The target is a DUF4489 domain-containing protein from Bacillaceae.

Target sequence: MQTIPFLNCGKVFKVNLPKKLMNNDPPINLAAVKVNPRNIEMPCVLFNYSQILEFEIFGLNPSLSIVYRLVRKSNHTGKIKVLEKWTYKASEIFPTVVQNIKSIEPLVLNFCDCLDDRSNKSFTYIVQIEEIIVNNATFNITNQEISAIVSCGESE

Starting minibinder: DDDEELVRQAESIVRREVSKSSGSSAKFRVEKRKGIVALSINLSGDPYFIASAIKKLKELFRENPSAGSDHIIRINYMLQQKQIEKLEKLLKQ

Every structure and binding effect described here is a computational prediction rather than a measurement.

The first mutant makes two substitutions in the binder, F61M and Y77E. F61, in helix 2, rests against target F94, while Y77, in strand 3, both pairs its backbone with target K89 and lies against that residue. Relative to the starting design, the predicted effect is negative. M61 reaches target I93 as well as F94, but E77 keeps only the backbone bond. Glutamate might seem a natural partner for lysine, yet no salt bridge appears, and losing the ring beside K89 may be the cost.

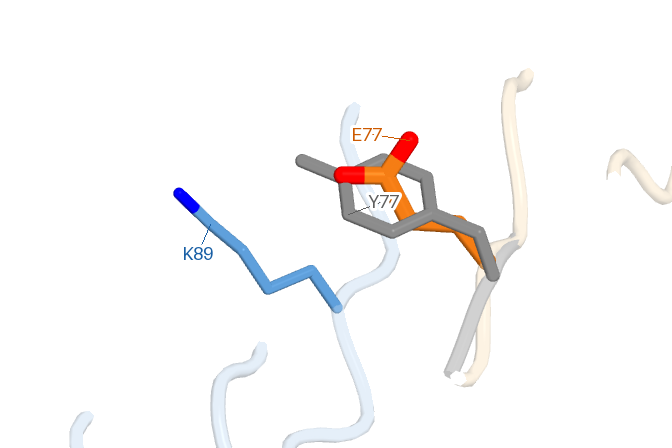
Y77E beside target K89, with the old side chain in gray, the new one in orange and the target in blue. The close-ups each come from a single predicted structure, whose polar contacts are dashed; the text counts only contacts that most of the models share.

Next come L57K and R74Q. Binder L57, in helix 2, contacts target I93; R74, in strand 3, touches target F55, hydrogen-bonds to S103 and forms a salt bridge with E92. The pair has a negative predicted effect. K57 finds no stable partner, and Q74 retains F55 and S103 but loses the bridge. Either the lost hydrophobic contact or the lost charge pairing could contribute.

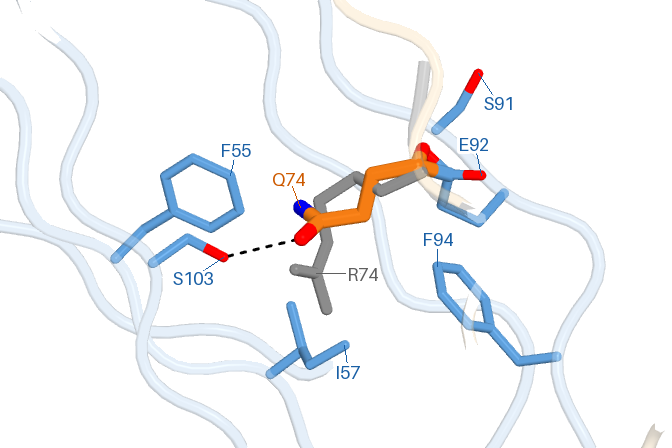
R74Q among target F55, E92 and S103.

I72Q and I73R alter the loop before binder strand 3. I72 nestles among target E92, T96 and I101, and I73 holds target I93 through packing and a backbone hydrogen bond. Here the predicted effect is negative. Q72 touches only T96, R73 shifts to target F94, and the bridge from binder R74 to target E92 disappears, suggesting that the loop sits less well.

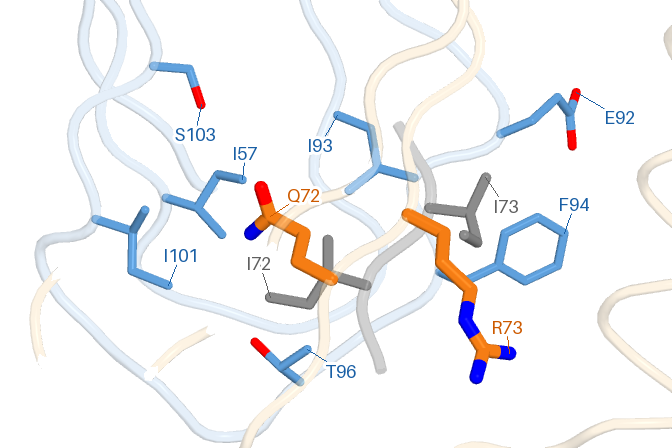
I72Q and I73R with target E92, I93, F94, T96 and I101.

Y77L and L79F replace two strand 3 residues whose backbones pair with target K89 and T87, respectively. The predicted effect comes out negative, so the starting design remains the running best. Both backbone bonds survive, but L77 lacks the tyrosine's packing against K89 and F79 adds no contact. As with glutamate at 77, the missing ring is a plausible cause.

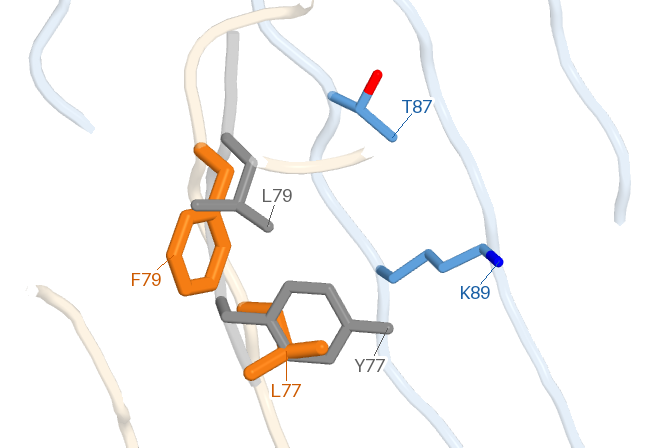
Y77L and L79F opposite target K89 and T87.

F61R, on its own, replaces the helix 2 phenylalanine that leans on target F94. Its predicted effect is positive, and this mutant becomes the running best. R61 contacts both I93 and F94 of the target, and binder L6 and A67 now close around F94, although hydrogen bonds to target Y88 and E105 are lost. Arginine probably suits this site because its long stem can cover hydrophobic residues while its tip remains available to water or backbone oxygens.

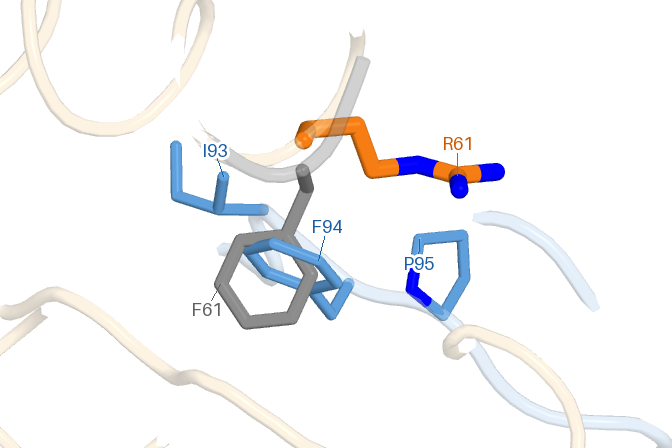
F61R beside target I93, F94 and P95.

On that background, H71M changes a binder loop residue that grazes target F94 and T96, and Q81W a helix 3 residue that touches and backbone-pairs with target K85. The predicted effect is neutral, and neither is kept. M71 settles against F94 and W81 adds target V82 and E84, while binder L6 loses F94. The extra contact surface brings no evident net benefit.

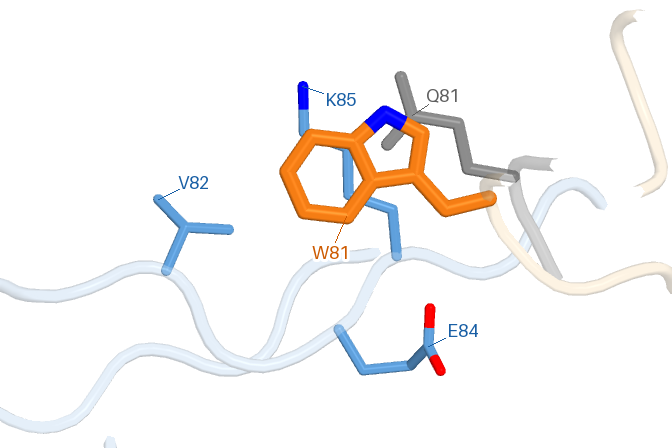
Q81W with target V82, E84 and K85.

Q80K is paired with I84Q. Binder Q80, at the end of strand 3, hydrogen-bonds to target E84, and binder I84, in helix 3, touches target T87. Together they have a positive predicted effect, and both are carried forward. K80 makes a salt bridge with target E84, while Q84 preserves the T87 contact. The new charge pair is the likeliest reason, though neither substitution is tested alone and a bridge from binder R29 to target E105 is lost.

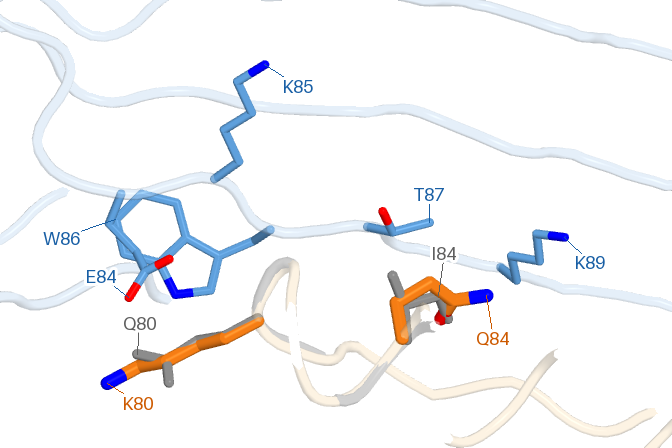
Q80K and I84Q near target E84, K85 and T87.

The next mutant carries I72S and M78L. In the running best, loop residue I72 touches target E92 and I101, and M78 projects from strand 3 into a hydrophobic patch of target W86, Y88, L107 and L109. The predicted effect is positive, making this the new running best. S72 and the backbone of binder I73 both hydrogen-bond to E92, L78 covers the same patch, and binder R29 regains its bridge. A small polar residue may accommodate the carboxylate better, and leucine may fill the patch with less flexibility to lose.

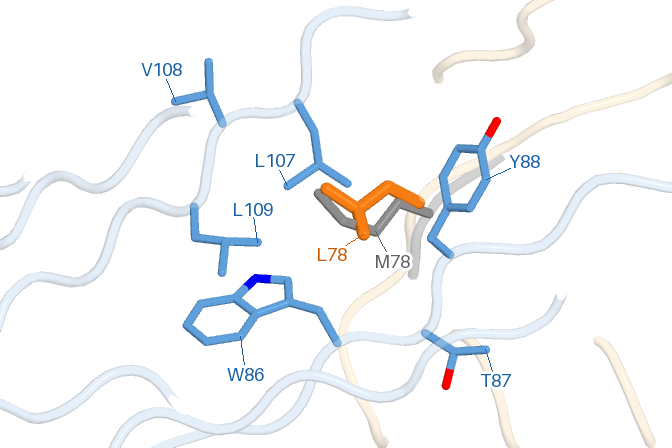
M78L against target W86, Y88, L107 and L109.

L60E changes a helix 2 residue that only brushes target F94, while L78M returns methionine to the hydrophobic patch. This combination gives a negative predicted effect. E60 has no lasting target contact, and M78 trades target L107 for T87. Binder L6 also loses F94, and R61 loses its hold on target P95 and a hydrogen bond it had acquired to the I93 backbone. The new acid may be disturbing that cluster.

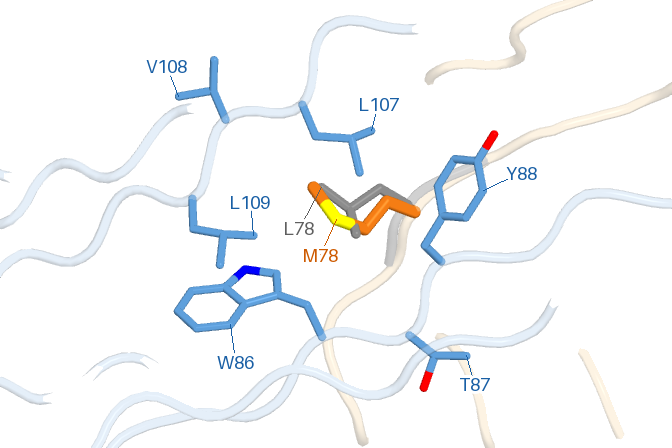
L78M with target W86, T87, Y88, L107 and L109.

L6K and Y77F alter the helix 1 leucine touching target F94 and the tyrosine lying along target K89. The predicted effect is essentially nil, and the running best stands. K6 lets go of F94, but binder H71 moves against it, perhaps compensating. F77 keeps both the backbone bond and the packing with K89, which suggests that the ring matters more than its hydroxyl.

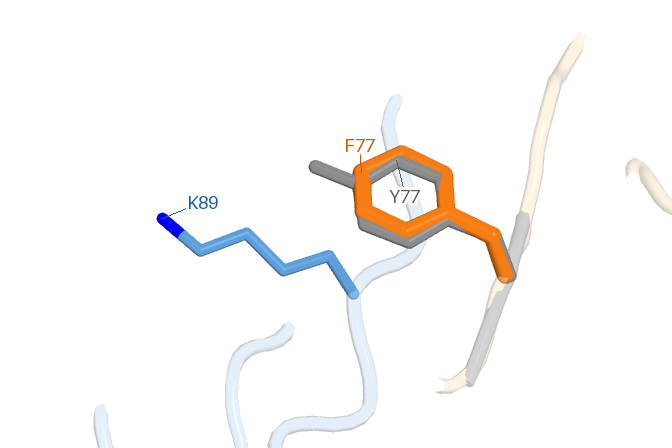
Y77F alongside target K89.

H71W and L79V involve binder residues that bond through their backbones, to target T96 and T87 respectively. For this pair the predicted effect is negative. V79 keeps its bond, whereas W71 gives up T96 to lie against target F94, and the backbone of binder I73 switches from target E92 to F94. The bulky indole may displace the loop, although the same switch was tolerated in the previous mutant.

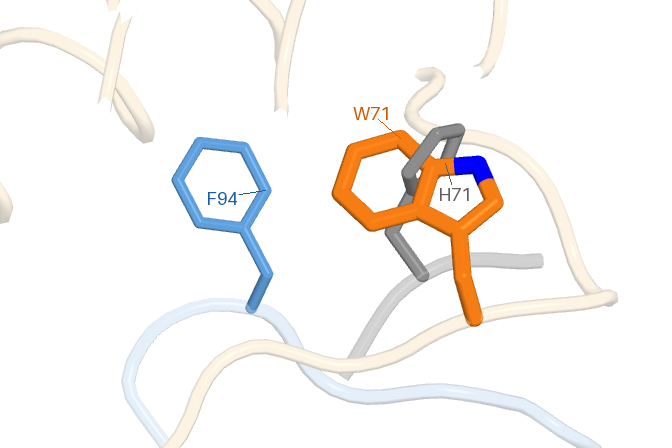
H71W near target F94, with the old binder laid onto the new pose.

N42Q lengthens a strand 2 residue at the fringe of target E105, and I75L reshapes a strand 3 residue that backbone-pairs with target S91 and touches I93. The predicted effect is neutral, so neither is adopted. Q42 only skims target E105 and P106, and L75 does what isoleucine did. Both positions appear to tolerate conservative changes.

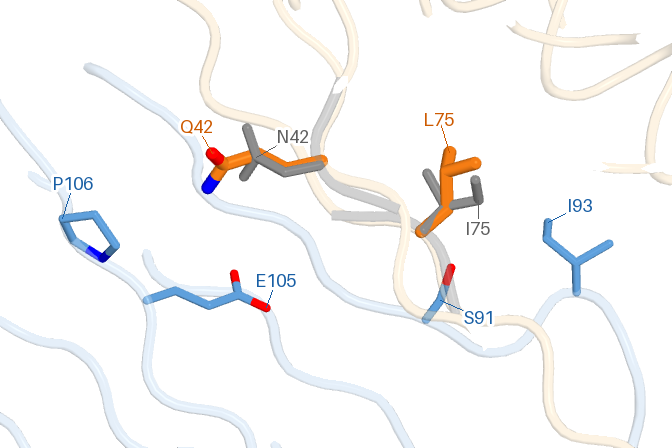
I75L and N42Q with target S91, I93, E105 and P106.

N76H replaces a strand 3 asparagine that sits against target Y88 and A90. There is no appreciable predicted effect, and asparagine stays. H76 adds a hydrogen bond to Y88 and a contact with target E105. The cost of stripping water from these polar groups may offset what they gain.

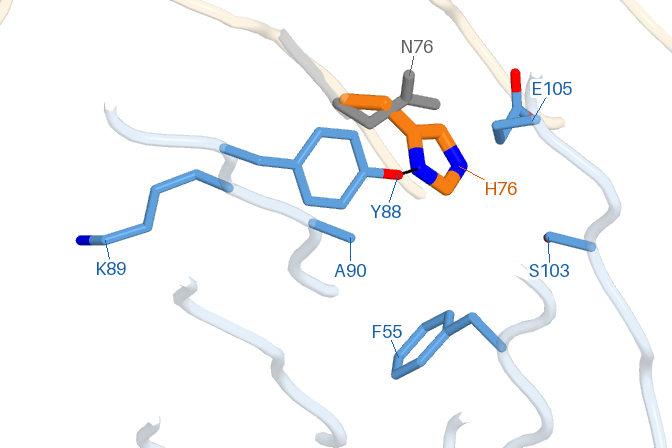
N76H among target Y88, A90 and E105.

N76P changes that same asparagine, together with R61M, which removes the arginine that bonds to the target I93 backbone and contacts F94 and P95. The predicted effect is strongly negative. M61 touches I93 and F94 but cannot supply the hydrogen bond, binder L6 loses F94, and P76 exchanges target A90 for E105. Proline lacks an amide hydrogen and may strain the middle of the pairing strand, so either substitution could do substantial damage.

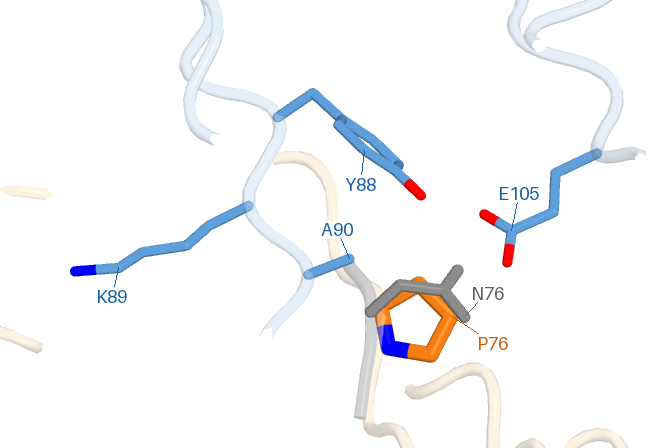
N76P with target Y88, K89, A90 and E105.

L60E returns with L79M. Binder L60 lies at the edge of target F94, and L79 pairs with the target T87 backbone. A negative predicted effect follows. M79 keeps its bond, E60 makes no stable contact, and binder L6 and R61 suffer the same losses as in the earlier L60E mutant. That repetition points toward the glutamate, which may draw the neighbouring arginine away from the target.

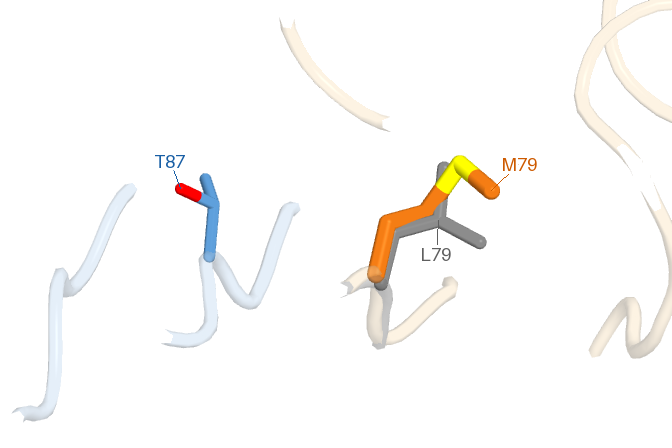
L79M opposite target T87.

I75N and L79H put polar side chains on strand 3, where I75 touches target I93 and the two backbones pair with target S91 and T87. The predicted effect is negative. All those contacts persist, though the backbone of binder I73 again moves from target E92 to F94. The contacts do not clearly explain the result; poorer hydrophobic cover for I93 is one possibility.

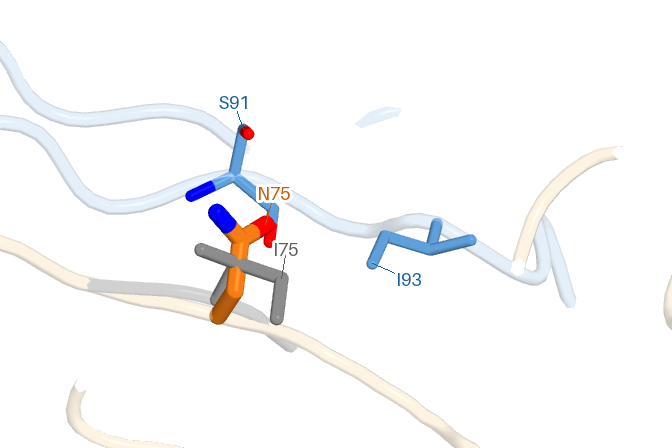
I75N beside target S91 and I93.

R74P replaces the arginine at the start of strand 3, which now touches target F55 and hydrogen-bonds to S103 but no longer bridges to E92. The predicted effect is positive, and the substitution is kept. P74 rests against target I57, binder I73 gains contact with target I93, and binder N76 hydrogen-bonds to target Y88. Proline may fix a useful backbone shape where the loop enters the strand, a role it would not have midway along at 76.

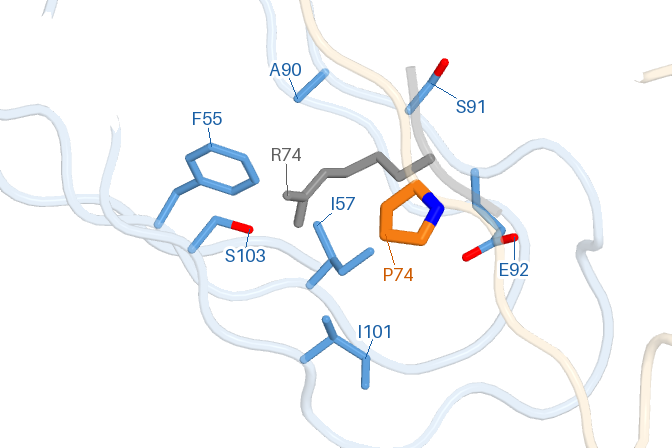
R74P among target F55, I57, E92 and S103.

That mutant is the overall best, combining F61R, I72S, R74P, M78L, Q80K and I84Q for a strongly positive predicted effect relative to the start.

Final sequence: DDDEELVRQAESIVRREVSKSSGSSAKFRVEKRKGIVALSINLSGDPYFIASAIKKLKELRRENPSAGSDHSIPINYLLKQKQQEKLEKLLKQ

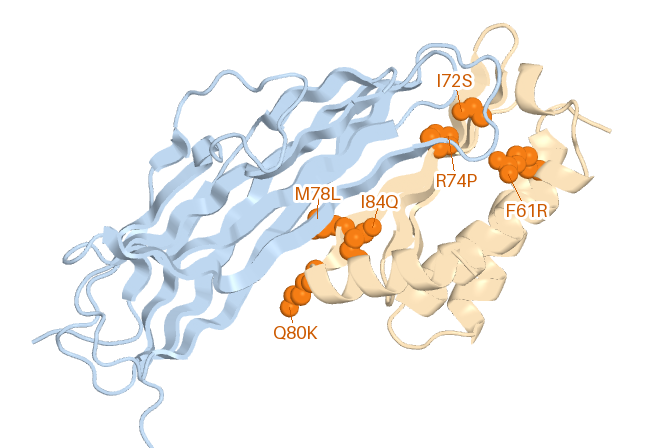
The final complex, with the target in pale blue, the binder in pale orange and the side chains that differ from the start as orange spheres.

The predictions favor a binder that extends the target's sheet, with the backbones of binder 75, 77, 79 and 81 pairing with target S91, K89, T87 and K85. Along this stretch they favor isoleucine or leucine at 75, an aromatic ring at 77, and leucine at 78 for target W86, Y88, L107 and L109. Lysine at 80 suits target E84, and leucine is the safest choice at 79, where every replacement belonged to a losing pair. These preferences are inferred from paired substitutions.

Around the target's I93 and F94 loop, the predictions favor hydrophobic residues at binder 57, 60 and 73, with serine at 72 to meet target E92. Arginine at 61 and proline at 74 have the firmest support, since each helps on its own. The changes to avoid, each seen only alongside another, are an acid at 60 or 77, a positive charge at 57 or 73, tryptophan at 71, a polar residue at 75 and proline in mid-strand at 76.